Mutating a minibinder against a YdeI/OmpD-associated family protein

The target, a YdeI/OmpD-associated family protein from a Saprospiraceae bacterium: MKDLLFFEDRSAFYDFMAGQDRNQQEIWIGFHKVHTGKPSITWQDLVDVCLCTGWIDGKRMTIDVDRWKIRITPRRPGSIWSRVNLKRYAELDRQGLVLTAGRAAFNERREETEDRQAIMKGSRSLDGPYLDQIQQVPAAWNFYQTMSISKRRLSTHWILSAKREDTRQRRLERFINFAAAGQYIPELQV

The starting minibinder, 64 residues long: MSELEKKLEEIKSLVKIAIFIFKDEEEYDMFEFILDELENRSVVNDYLLDQAEEVLENYGFYLD

Predicted starting complex, target first:
Amino acid sequence: MKDLLFFEDRSAFYDFMAGQDRNQQEIWIGFHKVHTGKPSITWQDLVDVCLCTGWIDGKRMTIDVDRWKIRITPRRPGSIWSRVNLKRYAELDRQGLVLTAGRAAFNERREETEDRQAIMKGSRSLDGPYLDQIQQVPAAWNFYQTMSISKRRLSTHWILSAKREDTRQRRLERFINFAAAGQYIPELQV
Amino acid sequence: MSELEKKLEEIKSLVKIAIFIFKDEEEYDMFEFILDELENRSVVNDYLLDQAEEVLENYGFYLD
């Protein structure tokens, strides 16, 4: 576990990352959970420094009751940048904080096309066999068609996020049973 | 309440739903981390809310 590093302030983390070779595959950055009272950089500090140095944050893991870790990796050429990262990069660049490696990563980005944006915003929808099963229960299909876009997306995500097909089928059946009664599934009413 | 506080509560609600949906999945830790940031940091700003909202959108969760 010698590869887990904690930083108390943004400046120390910035200086550390400025010295890193982008040929490294990954670095794990530790965070103390808020309840410990121990100082840690914020998620925002992590992202800002990554933008400045040509890295990106990814996987988050609980270490234990007191600590998180976040994996950071070098940005690959042709990566697509999120709206938030583009906005933040521009602000950091105006402040003169973006280093050569950060600017190189930005220049090597691929812009998201309008067609890709429409696919992403259209979000996942139930299709094929799942949609067929809903359609075979007319009351459920009628309810499904009256649901808001937000409610459809939440239901779709709940069903499809299960990794096993048998779990996806059980969730679909539960959705259909409630929809046939004109009701939204109680698990998602928070 | 303010617009910021209203958006915060909406985002927290969606994160809690995501935590429930992704229980026992790899994504659980990500949404738990985000909820901890939203509930326990002394200052919640537009940057944090934008970050949280974007993560939610990547998983199909949208504000109304």
């Amino acid at each position: 576990m010698k590869d887990l590093l904690f930083f108390e302030d943004r400046s120390a983390f910035y200086d550390f990352m400025a010295g890193q070779d982008r040929n490294q595959q990954e670095i794990w950055i530790g965070f103390h959970k808020v309840h410990t009272g121990k100082p840690s950089i914020t998620w925002q500090d992590l992202v800002d420094v990554c933008l400045c140095t040509g890295w990106i944050d990814g996987k988050r893991m609980t270490i234990d009751v007191d600590r998180w870790k976040i994996r950071i990796t070098p940005r690959r050429p042709g990566s697509i940048w999120s709206r938030v990262n583009l906005k933040r990069y521009a602000e950091l660049d105006r402040q003169g904080l973006v280093l050569t490696a950060g600017r190189a990563a930005f220049n090597e980005r691929r812009e998201e096309t309008e067609d890709r944006q429409a696919i992403m915003k259209g979000s996942r929808s139930l299709d094929g066999p799942y949609l067929d099963q809903i359609q075979q229960v007319p009351a459920a299909w009628n309810f499904y068609q009256t649901m808001s876009i937000s409610k459809r997306r939440l239901s779709t995500h709940w069903i499809l996020s299960a990794k096993r097909e048998d779990t996806r089928q059980r969730r679909l059946e539960r959705f259909i049973n409630f929809a046939a009664a004109g009701q939204y599934i109680p698990e998602l009413q928070v | 309440m303010s617009e910021l506080e209203k958006k915060l509560e909406e985002i927290k609600s969606l994160v809690k739903i995501a935590i429930f949906i992704f229980k026992d999945e790899e994504e659980y830790d990500m949404f738990e981390f985000i909820l901890d940031e939203l509930e326990n940091r002394s200052v919640v700003n537009d940057y944090l809310l934008d970050q949280a909202e974007e993560v939610l959108e990547n998983y199909g969760f949208y504000l109304d």

The site centered on target Trp43, which met the binder's second and third helices. The second helix also covered target Arg60, Trp68 and Ile70, while the third lay along target Gln44, Asp48 and Val84. The first helix and the tail reached a patch around target Leu154, Trp158 and Leu188. All structures and binding changes described here were computed, not measured.

The first design put glutamate in place of Asp24, glutamine in place of Glu37 and alanine in place of Val43. What these mutations did to predicted binding was strengthen it. Gln37, in the second helix, stayed against target Trp43 and added a hydrogen bond to its backbone, plausibly because an amide can donate a hydrogen where a carboxylate cannot. In the loops, Glu24 made no lasting contact and Ala43 grazed target Thr42. Binder Asp36 also engaged target Lys33 and Val34. No mutation could be credited alone, and all three entered the working design.

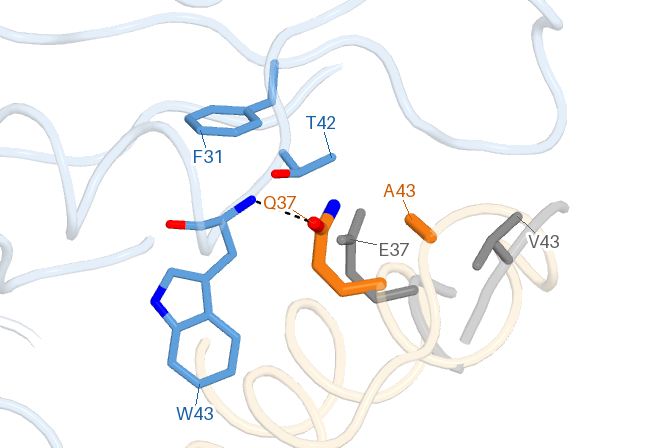
Glutamine in place of Glu37 and alanine in place of Val43, with old side chains gray, new ones orange, and target Phe31, Thr42 and Trp43 blue. Here and below, any dashes link polar atoms that lie close in one sampled model; the discussion ignores those that don't recur across predictions.

After asparagine was put in place of Glu32, histidine in place of Tyr47 and threonine in place of Asp50, the binder was predicted to bind more loosely. Tyr47, in the third helix, had hydrogen-bonded to target Asp48 and touched target Val84. The smaller histidine did neither, a likely cost. Asn32 still met target Trp68 and Thr50 settled against target Val84, but the set was dropped.

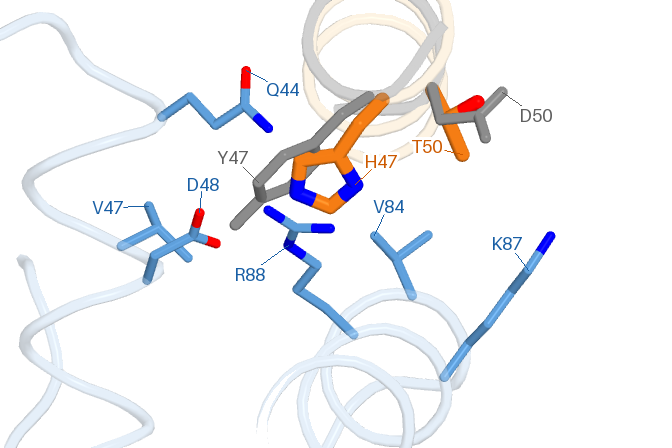
Histidine in place of Tyr47 and threonine in place of Asp50, near target Gln44, Asp48, Val84 and Arg88.

The form with phenylalanine in place of Tyr47, asparagine in place of Gln51 and glutamine in place of Glu57 gripped the target less tightly in the prediction. Lacking a hydroxyl, Phe47 lost the hydrogen bond to target Asp48. Farther along the third helix, the shorter Asn51 lost the hydrogen bond to target Gln44, and neutral Gln57 gave up a salt bridge to target Arg83. Any of these losses could have mattered, and none of the mutations was kept.

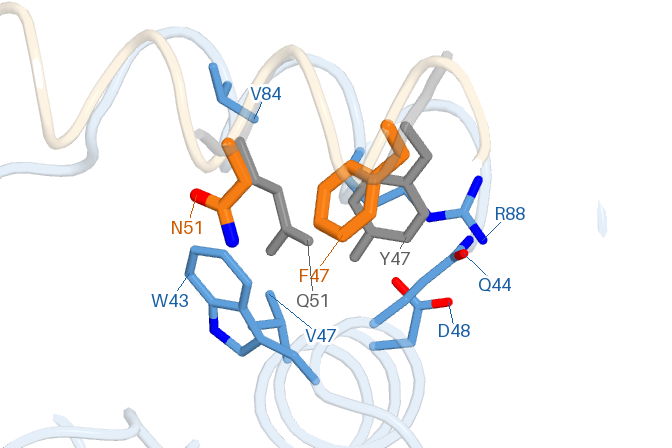
Phenylalanine in place of Tyr47 and asparagine in place of Gln51, near target Trp43, Gln44 and Asp48.

Here lysine in place of Phe20, serine in place of Phe22 and methionine in place of Gln51 were examined. Predicted binding was essentially unaffected. In the first helix, Lys20 exchanged contact with target Trp158 for hydrogen bonds to the backbone of target Pro186 and Gln189, while Ser22 found no stable partner. Met51 lost the hydrogen bond to target Gln44 but reached target Val47. Gains and losses may have canceled, and the working design stood.

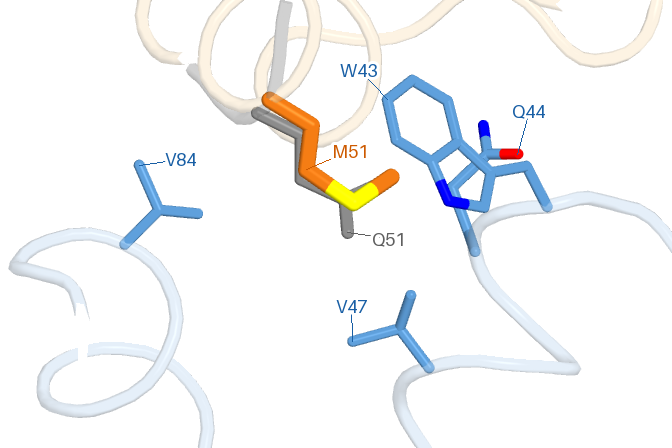
Methionine in place of Gln51, near target Trp43, Gln44, Val47 and Val84.

What was modeled next was histidine in place of Asp64, and it appeared to leave binding about the same. The binder's terminal aspartate had hydrogen-bonded to target Ser150, which histidine only brushed. That bond probably contributed little, as is common at mobile chain ends. Aspartate stayed.

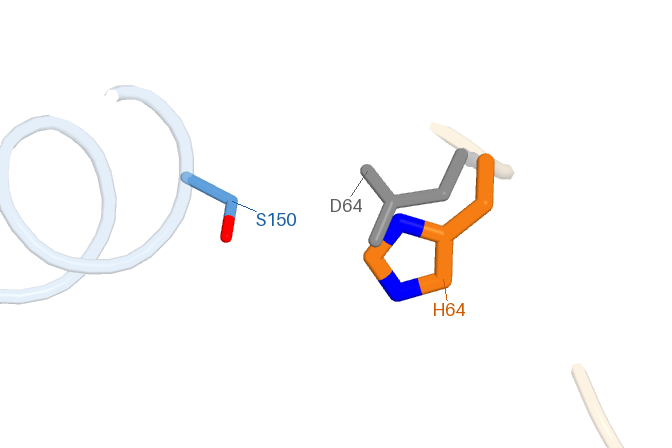
Histidine in place of Asp64, beside target Ser150.

What tyrosine in place of Phe33, leucine in place of Glu54 and asparagine in place of Glu57 did to predicted binding was weaken it greatly. Glu54, in the third helix, had hydrogen-bonded to target Ser82 and the backbone of target Arg83 and Val84. A carboxylate suits the exposed backbone NH groups where a helix begins, and leucine's side chain could not accept those bonds. Tyr33 also lost target Phe31, and Asn57 lost the salt bridge to target Arg83, so the blame could not be isolated. All three were discarded.

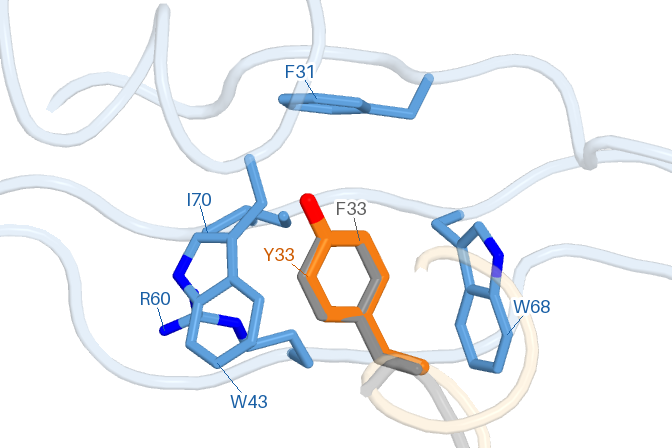
Tyrosine in place of Phe33, among target Phe31, Trp43, Arg60, Trp68 and Ile70.

After leucine was put in place of Phe22, isoleucine in place of Asp36 and tyrosine in place of Phe61, the binder was expected to bind far more loosely. Asp36, in the second helix, had hydrogen-bonded to target Trp68 and the backbone of target Val34. Isoleucine merely rested against that tryptophan, making the lost bonds a likely cause. Leu22 remained marginal to the interface, while Tyr61 gained a hydrogen bond to target His157. The working design was unchanged.

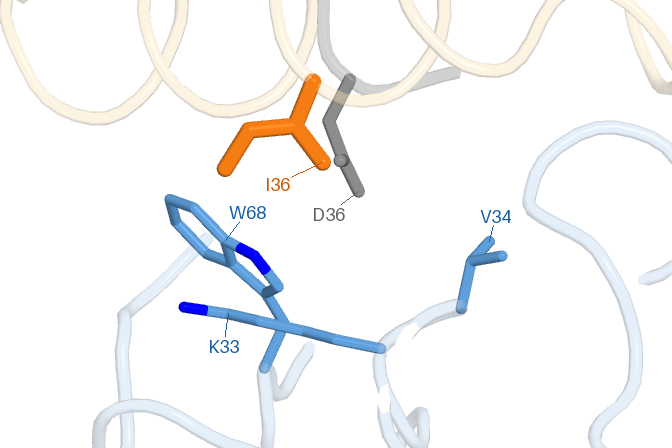
Isoleucine in place of Asp36, near target Lys33, Val34 and Trp68.

The form with histidine in place of Gln37 was predicted to hold the target less tightly. Both residues lay against target Trp43 and hydrogen-bonded to its backbone, so the contacts did not explain the difference. Glutamine was retained.

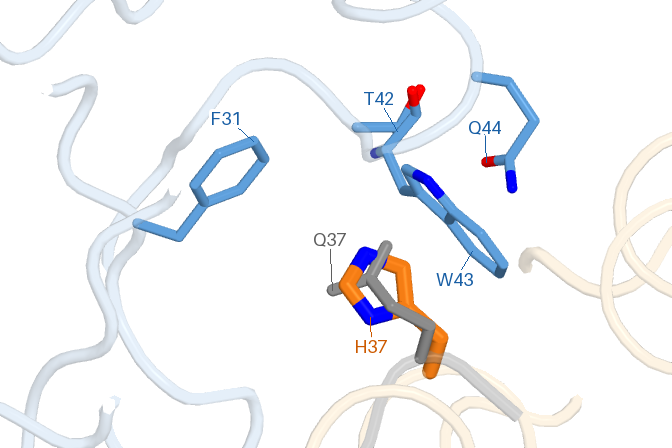
Histidine in place of Gln37, near target Phe31, Thr42, Trp43 and Gln44.

Methionine in place of Phe20, isoleucine in place of Phe33 and isoleucine in place of Asn40 were examined together. Computed binding was diminished. From the second helix, the Phe33 ring had reached target Phe31, Trp43 and Ile70. The smaller, branched isoleucine missed these while picking up target Met61, suggesting a poorer fit to this largely nonpolar cluster. Met20 lost target Trp158 and Glu187, and Ile40 kept the loop's contact with target Val34. The design was set aside.

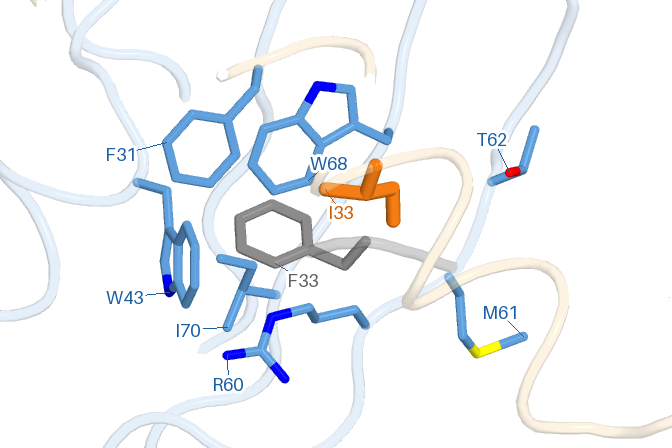
Isoleucine in place of Phe33, among target Phe31, Trp43, Met61, Trp68 and Ile70.

Modeled in this case were threonine in place of Ile17, glutamine in place of Glu25 and isoleucine in place of Tyr59, and they appeared to impair binding. Thr17, in the first helix, offered less nonpolar surface and no longer reached target Val190. In the following loop, Gln25 traded a salt bridge with target Lys163 for a hydrogen bond to the backbone of target Ser161. Either change may have hurt, whereas Ile59 preserved the backbone bond to target His157. None was carried forward.

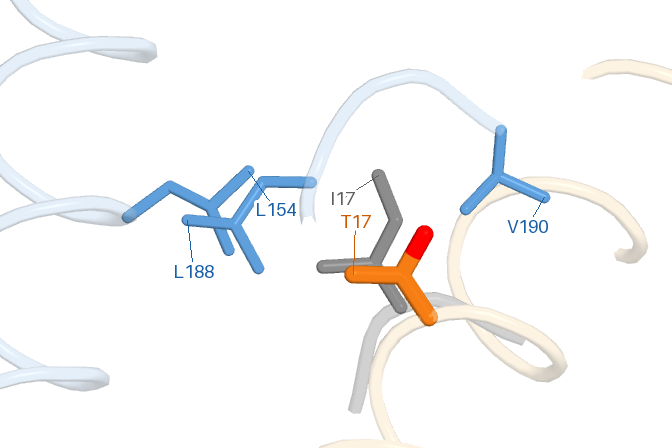
Threonine in place of Ile17, near target Leu154, Leu188 and Val190.

What leucine in place of Gln51 did to predicted binding was strengthen it. Glutamine had touched target Trp43 and hydrogen-bonded to target Gln44. Leucine gave up the bond but nestled among target Trp43, Gln44, Val47 and Val84, so filling this mostly hydrophobic hollow was apparently worth more. Earlier, alongside other mutations, methionine had missed target Val84 and asparagine had missed target Val47. Leu51 joined the working design.

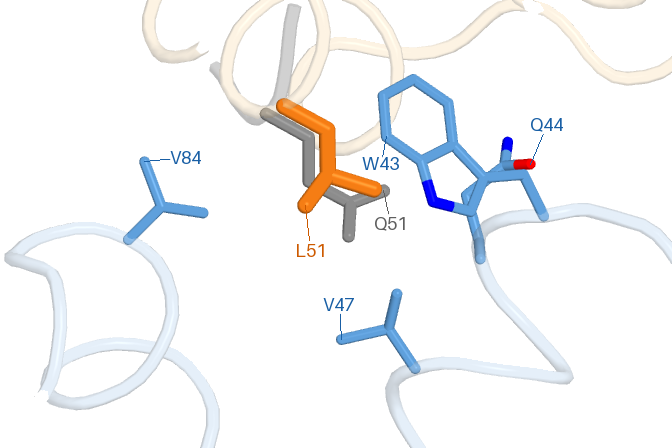
Leucine in place of Gln51, near target Trp43, Gln44, Val47 and Val84.

After tyrosine was put in place of Ile34, histidine in place of Ala43 and histidine in place of Leu48, the binder was predicted to bind much more loosely. The contacts gave no clear reason, since the old ones persisted while Tyr34 reached target Arg60, His43 met target Thr42 and His48 hydrogen-bonded to target Gln44. Perhaps polar rings fitted poorly where aliphatic side chains had bordered target Trp43. The mutations were dropped.

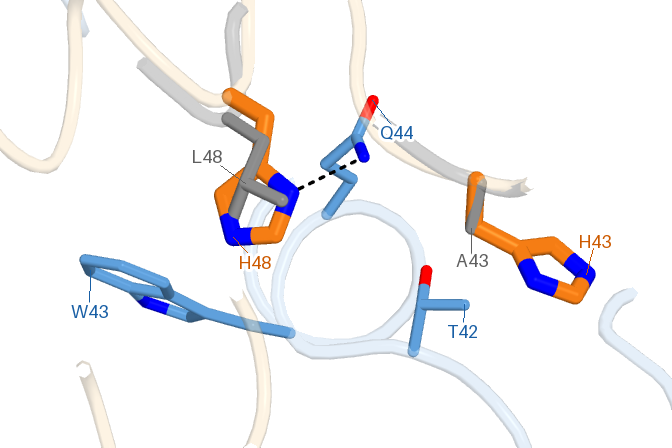
Histidine in place of both Leu48 and Ala43, near target Thr42, Trp43 and Gln44.

The form with glutamine in place of Phe20, tryptophan in place of Tyr47 and alanine in place of Leu48 had a weaker predicted grip. Trp47 preserved tyrosine's contacts, including the hydrogen bond to target Asp48. However, the small Ala48 lost target Trp43, Gln20 only skimmed target Glu187, and binder Leu51 parted from target Val84. Looser packing was a plausible cause, and the working design stood.

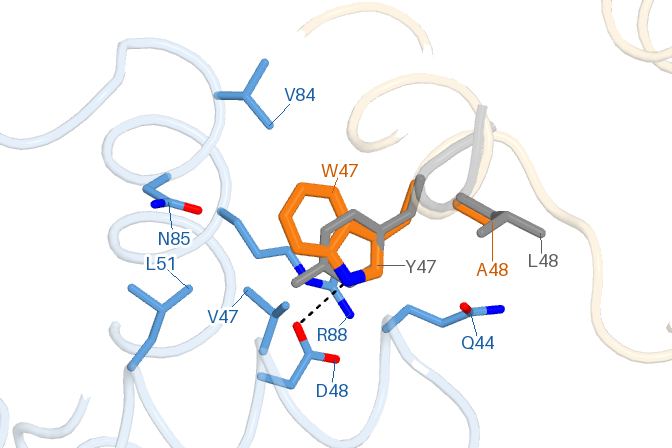
Tryptophan in place of Tyr47 and alanine in place of Leu48, near target Gln44, Asp48, Val84 and Arg88.

Here phenylalanine in place of Tyr62 was examined. Modeled binding was about the same. This tail residue had made only glancing contacts, whereas phenylalanine leaned on target Arg153 and bonded through its backbone to target Ser150. Losses elsewhere, including the contact between binder Phe22 and target Ser161, may have offset that. Tyrosine stayed.

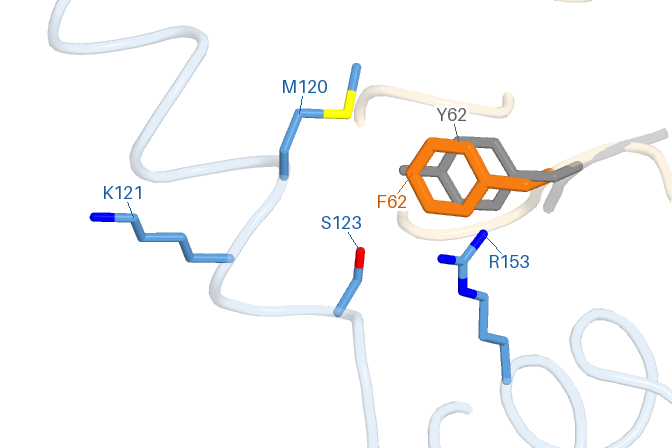
Phenylalanine in place of Tyr62, near target Met120, Lys121 and Arg153.

What was modeled next was phenylalanine in place of Asp36, and it appeared to impair binding severely. Like isoleucine before it, phenylalanine touched target Trp68 but lost the hydrogen bonds and the contacts with target Lys33 and Val34. Binder Asp29 again lost its bond to the backbone of target Thr62. Because this mutation came alone, it was firmer evidence that the position favored a small hydrogen-bond acceptor over hydrophobic bulk. Aspartate was retained.

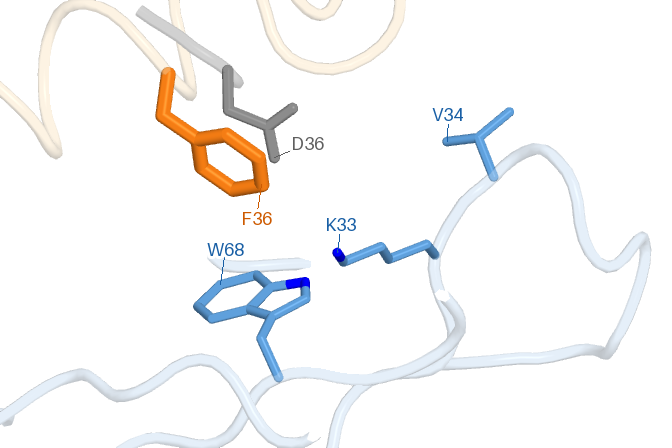
Phenylalanine in place of Asp36, near target Lys33, Val34 and Trp68.

What arginine in place of Gln37, aspartate in place of Glu54 and glutamine in place of Tyr62 did to predicted binding was weaken it sharply. This binder could not be placed reliably on the target, so its contacts were unknown. Aspartate may have been too short to reproduce glutamate's bonds around target Ser82, or arginine too large beside target Trp43, but both ideas were conjecture. The design was discarded.

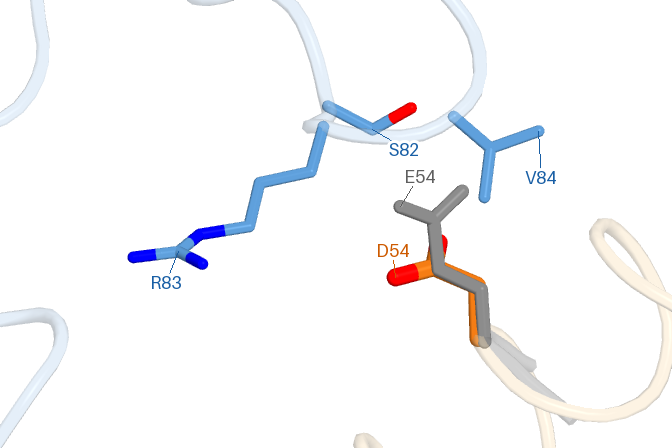
Aspartate in place of Glu54, laid onto the working design's pose near target Ser82, Arg83 and Val84.

The best design overall carried glutamate in place of Asp24, glutamine in place of Glu37, alanine in place of Val43 and leucine in place of Gln51. Its interface was modeled with confidence, and its predicted binding was far better than that of the starting binder.

Its sequence: MSELEKKLEEIKSLVKIAIFIFKEEEEYDMFEFILDQLENRSAVNDYLLDLAEEVLENYGFYLD

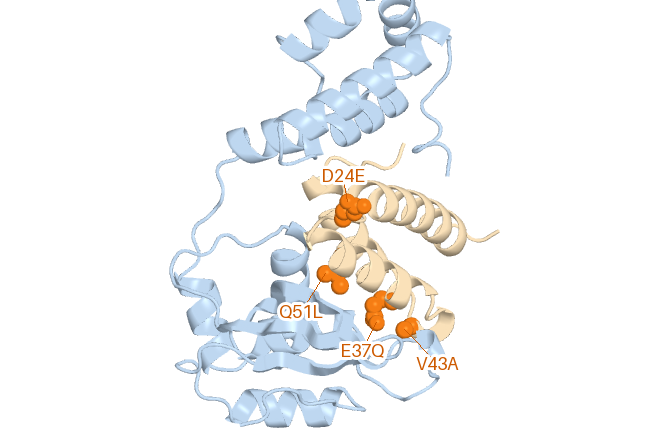
The final complex, with the target pale blue, the binder pale orange and the side chains that differ from the start as orange spheres.

The predictions favored a binder with nonpolar side chains around target Trp43: an aromatic ring at binder position 33 and aliphatic residues at 34, 48 and 51, although only Leu51 was tested alone. Around that core they favored well-placed polar groups, namely Asp36 toward target Val34 and Trp68, Gln37 toward the backbone of target Trp43, and Glu54 toward target Ser82 through Val84. Support for Glu54 came from combined mutations, as did that for Tyr47 facing target Asp48 and for nonpolar Ile17 and Phe20 in the first helix. The predictions argued against hydrophobic residues at binder position 36 and histidine at 37, and less directly against replacing Glu54, shrinking the core side chains or making them more polar.